# Designing a nanobody against a nuclear transport factor 2 family protein

The target is a nuclear transport factor 2 family protein from an unclassified Pseudoxanthomonas.

Target sequence: MNFHVPLLSAMLCLPMVCLAEEAADPVTAASPTVSPAELKASIRARSQAVFDAAFETCNLVALRALVADDMEFYHDKGGVVARSGSEFVGAIEKRCTGQKAPDSYRSRRELVESSQEVYPIPGYGAMEVGTHHFYERRGDGPESLAGVAKFSHVWQQVNGEWKLSRVMSYAHGPAP

Starting nanobody, numbered sequentially along the chain: EVQLVESGGGLVQAGGSLRLSCVASGIDISSDAMAWYRQPPGNERDWVATIKDDGTAYADSVKGRFTVSRDNAKNTLYLQMNSLEPEDTATYYCWDQKNFIWGQGTLVTVSS

This is the structural model for those sequences.
Amino acid sequence: MNFHVPLLSAMLCLPMVCLAEEAADPVTAASPTVSPAELKASIRARSQAVFDAAFETCNLVALRALVADDMEFYHDKGGVVARSGSEFVGAIEKRCTGQKAPDSYRSRRELVESSQEVYPIPGYGAMEVGTHHFYERRGDGPESLAGVAKFSHVWQQVNGEWKLSRVMSYAHGPAP
Amino acid sequence: EVQLVESGGGLVQAGGSLRLSCVASGIDISSDAMAWYRQPPGNERDWVATIKDDGTAYADSVKGRFTVSRDNAKNTLYLQMNSLEPEDTATYYCWDQKNFIWGQGTLVTVSS
């Protein structure tokens, strides 16, 4: 069956050639599913990209693209940190001003990879739970473990892209 | 019940000094990276100073004039502000970096 891609070719940016399928895929048709290992690796890569943008590079444009518009962030010490993606990026922006000086304090998030569990949410995305560590350093000095926490993330898949939709960060404690 | 409460703001003439306090309750801040930020009227919140166990860091605009310190026994963060200038007029906020907690702010007004 030939779709007249030229007629749909108003989009010259498509490499993704595979989504225009909204045209009418049957609701109950099984879509190809990613294996559990592939899903886990995809979510780990997306989670890494979010934390790199927020902590390592302070790349707010990249960060905004990685979170959902209605993203919410709940923290067991800080309360409701954000009720939208824009509010979340704004909170990160404020923190990032404190990392500009060469001798400023910086944070790095590290997933405890063996703790990561990822479960599909049919028709929506995935949920992720696990434990992560936060390291801090002054400037380019040595890192030290500053804290540990448990997390739960909900990821939304929008047009093939993963966006962070909900963050619960809890059981915060000092370094063991 | 977890909160940071700033105090010590007020009106001061240029060249004067103030000491701000930030008292933490519901959390122990003794090992946290703690910071002061300020928000001048009509402007965005800017970083001022940070303290952690291994030292301190300061924004260029305040180096040599401001000193951040803490008293772990009182669970309290301080900002000593000397040689104040009108450009230091702002609401000053205490922040716990690990826990994402802001205080409510204390207003400092420096008159010329």

All structures and binding effects here are computed predictions; none is measured.

## The CDR loops around target Y105, E136 and H75

Q: In the binder's CDR2, K52 lies against target Y105 and forms a salt bridge with target E136. Does K52Y raise predicted binding?

A: It doesn't; it lowers it. The pose shifts, and the tyrosine touches target S104 and Y105 and hydrogen-bonds to the G98 backbone. These contacts probably fail to repay the lost charge pair with E136. The starting design remains the running best.

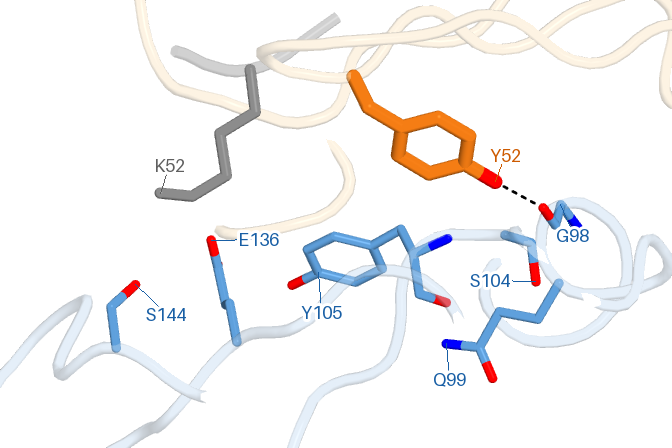
K52Y, with the old side chain in gray, the new one in orange and target residues, including G98, S104, Y105 and E136, in blue. Each close-up shows one of several predicted models, with close polar atoms joined by dashes; the description keeps to bonds found in a majority of the models.

Q: Binder A33, in CDR1, only grazes target E136. Does the A33L design outperform the running best?

A: Yes, it is predicted to bind better, and A33L is carried forward. Leucine reaches both Y105 and E136 of the target, likely filling space that alanine's methyl group leaves empty.

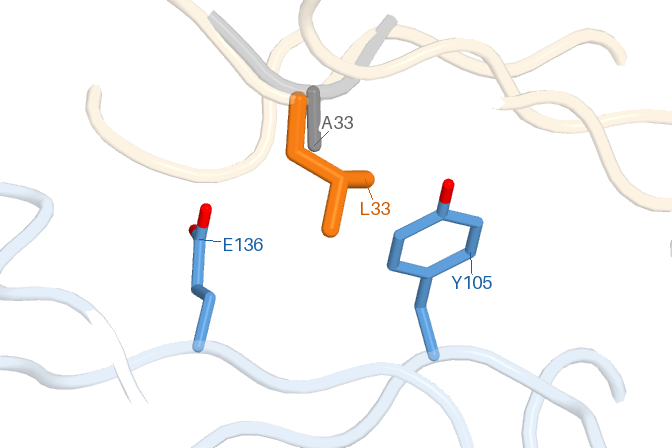
A33L beside target Y105 and E136.

Q: In CDR3, binder K98 hydrogen-bonds through its backbone to target H75. Is binding gained or reduced with K98T?

A: Predicted binding is greatly reduced, so K98 stays. Threonine hardly reaches target H75 and E136, and binder N99 loses its backbone hydrogen bond with target G78. A β-branched side chain may bend the loop away from the shape these backbone bonds need.

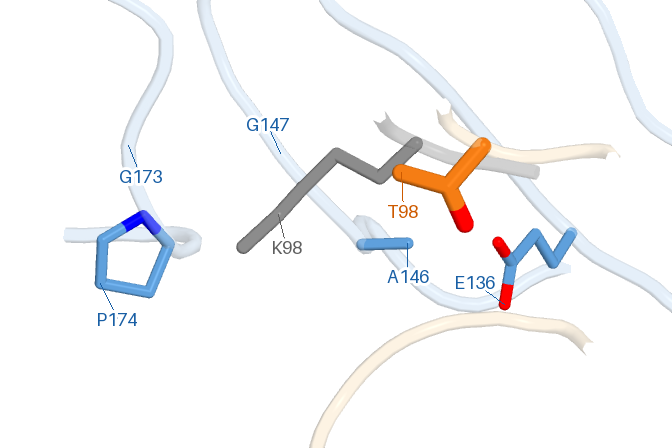
K98T with target E136, A146 and G147.

Q: The backbone of binder G55, in CDR2, hydrogen-bonds to target Y105. Does G55Y help or harm binding?

A: Neither, really, in this prediction, and the running best is unchanged. Tyrosine meets target D103, S104, Y105 and R138, but the pose shifts and binder L33 parts from target Y105 and E136. The gains and losses may cancel.

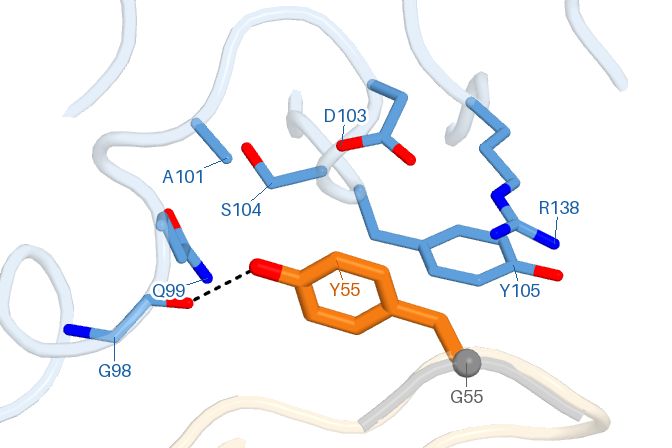
G55Y near target D103, S104, Y105 and R138, with the old binder laid onto the new pose.

Q: Binder L33 rests against target Y105 and E136. Would you expect L33K to help the binder engage?

A: No, it is predicted to hinder engagement severely, and L33 stays. No reliable pose emerges, so contacts cannot explain the result. Although target E136 is acidic, a partly buried charge near binder K52 may be costly.

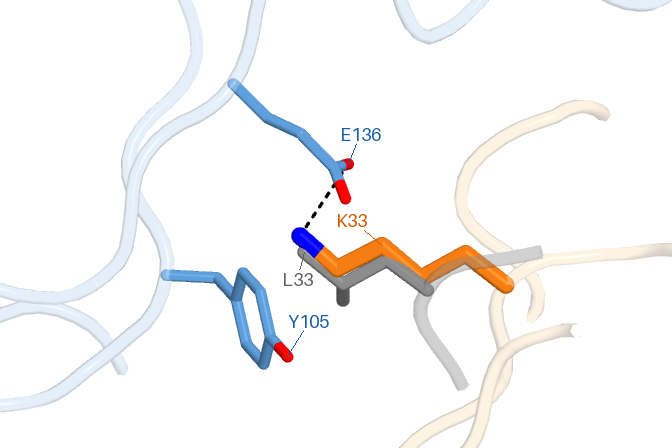
L33K beside target Y105 and E136.

## CDR3 and the target surface from F73 to R95

Q: In the binder's CDR3, W95 leans on target R95, while F100 contacts target F73, H75 and V81. Does W95Q/F100W weaken binding?

A: No, it strengthens predicted binding, and both mutations join the running best. Binder Q95 makes no lasting contact, whereas W100 keeps the phenylalanine's partners and adds target I92 and R95. Binder K98 also gains a hydrogen bond to the backbone of target A146. The larger ring plausibly spans the target's strands and helix better, though neither mutation is tested alone.

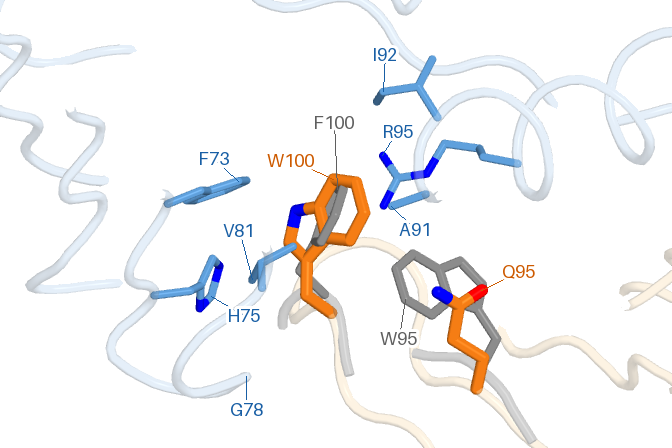
W95Q/F100W among target F73, H75, V81, I92 and R95.

Q: Binder N99, in CDR3, touches target K77 and pairs backbone to backbone with target G78. Does N99K raise binding?

A: It doesn't; predicted binding is flat, and N99 stays. Lysine keeps the same contacts, which suggests that the backbone matters more here than the side chain.

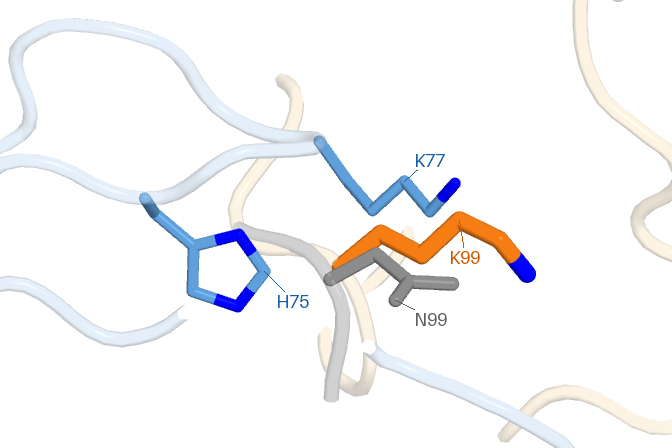
N99K beside target H75 and K77.

Q: Binder Y58, in CDR2, has no consistent target contact, and I101, in CDR3, touches target K77. Does the Y58V/I101E design outperform the running best?

A: No, it is predicted to underperform and is set aside. The binder sits differently, with neither new residue in steady contact. Glutamate thus forms no lasting salt bridge with target K77, and valine might alter the support for CDR2. Either mutation could be responsible.

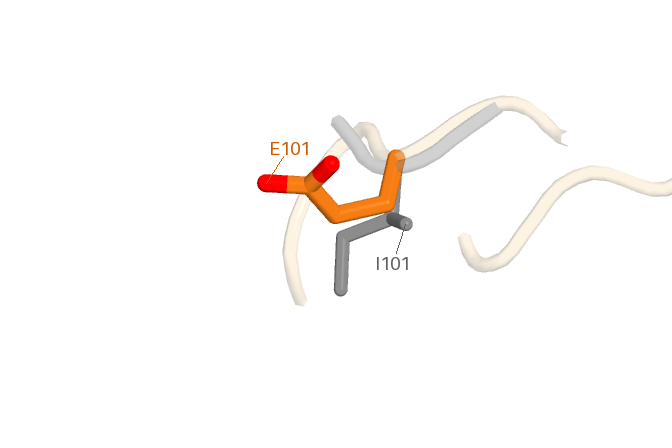
I101E, with the old binder laid onto the new pose and no target residue close enough to draw.

## CDR2 and CDR3 across the site

Q: Binder G55 still makes its backbone hydrogen bond to target Y105. With W95Q/F100W now present, is binding gained or reduced with G55Y?

A: Predicted binding is gained, and this design becomes the running best. Tyrosine again covers target D103, S104, Y105 and R138. Binder L33 loses target E136 but keeps Y105, and framework D46 gains a salt bridge with target K94. The altered CDR3 may steady the pose enough for the added ring to pay off: a mutation's value depends on its background.

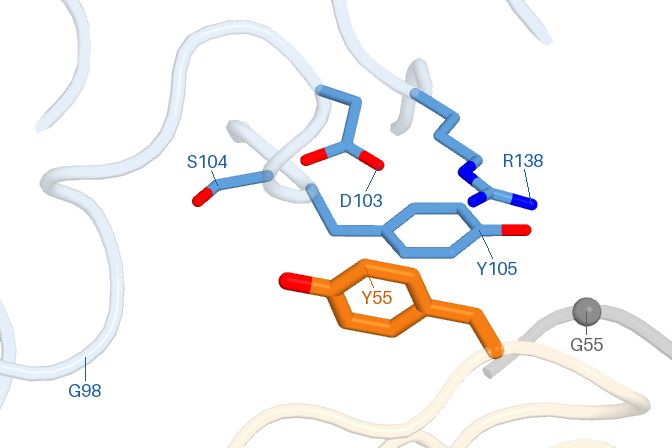
G55Y against target D103, S104, Y105 and R138.

Q: Binder D54, in CDR2, just brushes target R138, and binder I101 lies against target K77. Does D54N/I101A help or harm binding?

A: Neither, really: modelled binding is about the same, and the pair is not kept. Asparagine has no stable contact, alanine only skims target K77 and G78, and binder V2 now meets K77. Neither original side chain seems essential.

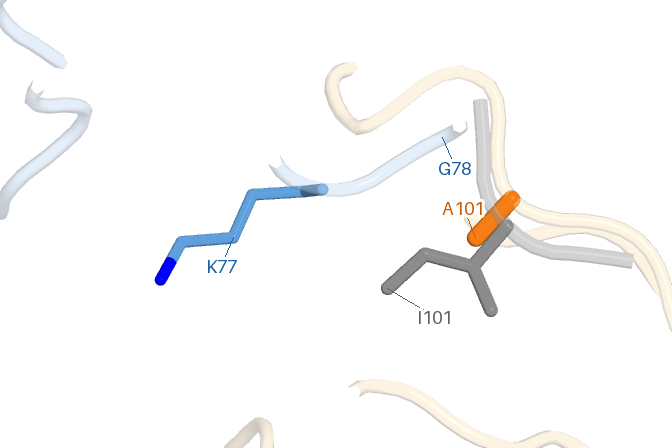
I101A beside target K77 and G78.

Q: Binder Y55 covers target D103, S104, Y105 and R138, while binder W100 sits against target F73, H75, V81, A91 and I92. Would you expect Y55H/W100L to help engagement?

A: No, it is expected to hinder it greatly, and the running best stands. Histidine hydrogen-bonds to target R138 but gives up D103 and S104, and leucine falls short of target A91 and I92. The salt bridge from binder D46 to target K94 also disappears. Smaller side chains probably cover too little surface, though their separate effects are unknown.

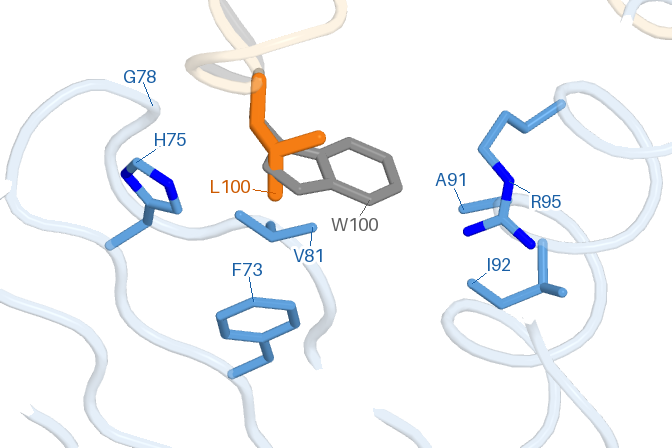
W100L among target F73, H75, V81, A91 and I92.

Q: Next to binder W100 on that largely hydrophobic patch, I101 touches target K77. Does W100V/I101L weaken binding?

A: Yes, the prediction is weaker, and both mutations are dropped. Valine retains only target H75 and V81, and leucine scarcely reaches target K77 and G78. Since alanine is tolerated at binder position 101 in D54N/I101A, the missing tryptophan is the likelier cause, though it is not isolated.

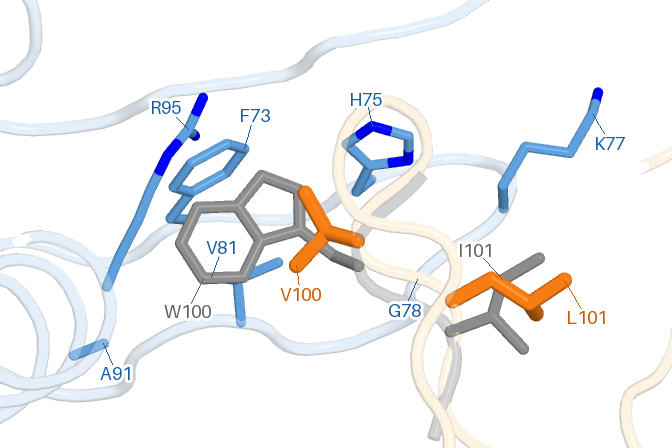
W100V/I101L with target F73, H75, K77, G78 and V81.

Q: Binder Y55 lies across target D103 to Y105 and R138, and binder I101 meets target K77. Does Y55R/I101Q raise binding?

A: It doesn't; predicted binding falls sharply, and the design is discarded. Arginine touches target P102 and R138, bringing like charges together at R138, while glutamine only grazes target K77 and G78. Binder D46 loses its salt bridge with target K94. Repulsion and lost aromatic packing are plausible causes, but I101Q may contribute.

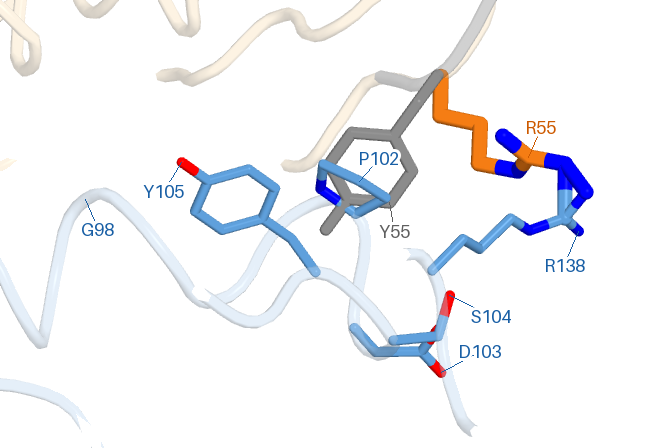
Y55R near target P102, D103, Y105 and R138.

Q: Binder K52 contacts target Y105 and pairs with E136; binder W100 spans target F73, H75, V81, A91 and I92. Does the K52Y/W100V design outperform the running best?

A: No, it is predicted to bind far worse and is not kept. Its pose is too uncertain to show contacts. Each mutation appears in an earlier, poorer design, so giving up the salt bridge and the large ring together may compound the damage.

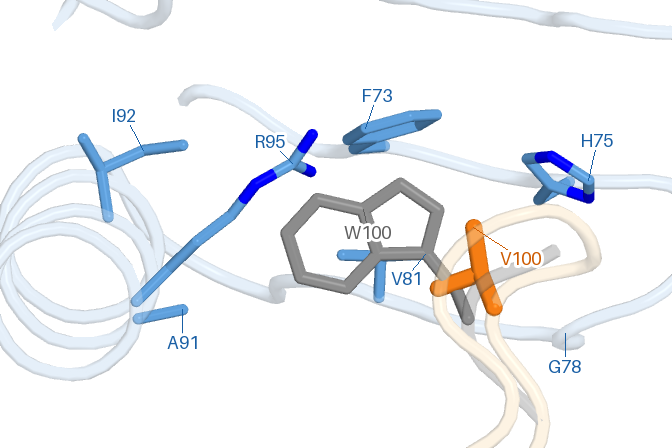
W100V near target F73, H75, V81 and I92, with the variant laid onto the earlier design's pose.

Q: Binder Q97, in CDR3, rests on target R95, while binder K52 meets target Y105 and E136. Is binding gained or reduced with K52W/Q97V?

A: Computed binding is heavily reduced, and the running best stands. There is no dependable pose to explain why. Every design with an aromatic residue at binder position 52 fares worse, consistent with a need for lysine's charge or slim shape, but Q97V could also matter.

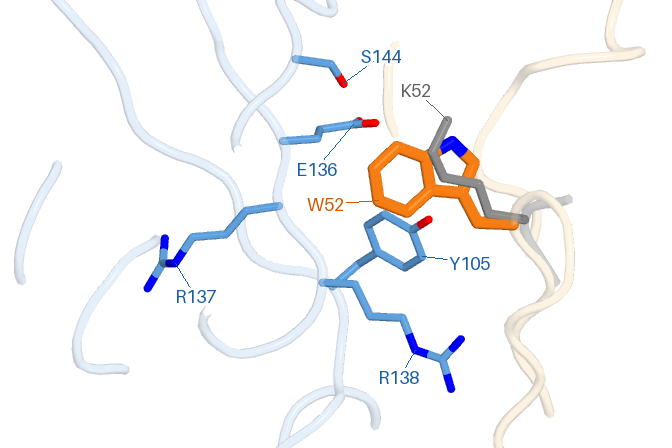
K52W near target Y105, E136 and R138, with the variant laid onto the earlier design's pose.

## The whole interface

The best design overall carries A33L/G55Y/W95Q/F100W and is predicted to bind far better than the start, with a confidently modelled interface.

Final sequence: EVQLVESGGGLVQAGGSLRLSCVASGIDISSDLMAWYRQPPGNERDWVATIKDDYTAYADSVKGRFTVSRDNAKNTLYLQMNSLEPEDTATYYCQDQKNWIWGQGTLVTVSS

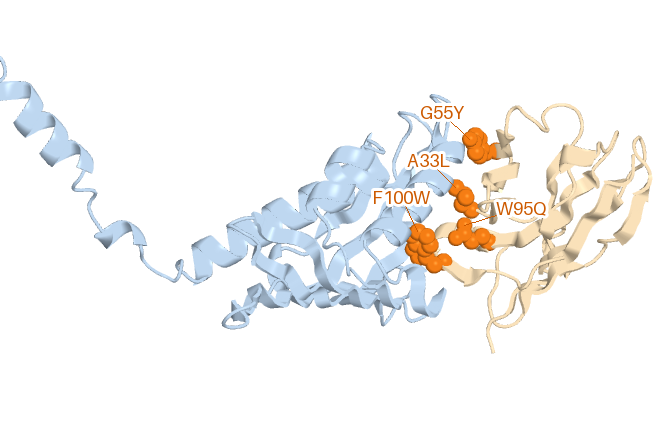
The final complex, with the target in pale blue, the binder in pale orange and side chains that differ from the start as orange spheres.

Around target Y105, the predictions favor a binder with a hydrophobic leucine at 33, a lysine at 52 to pair with target E136, and a tyrosine at 55 lying over the target's D103 to Y105 stretch and R138. That tyrosine helps only once W95Q/F100W is present.

In CDR3, they favor a large aromatic residue at 100, here tryptophan accompanied by Q95, to cover target F73, H75, V81, A91 and I92. They also favor keeping binder K98 and the backbone pairing of position 99 with target G78. Acidic framework residues E44 and D46 pair with target K94 in the model, though neither is varied. The side chains at binder positions 54, 99 and 101 allow some freedom.

The predictions argue against lysine at binder position 33, aromatics at 52 and threonine at 98. Less certainly, because these mutations come in pairs, they also disfavor arginine or histidine at 55, smaller aliphatic residues at 100, and Y58V/I101E.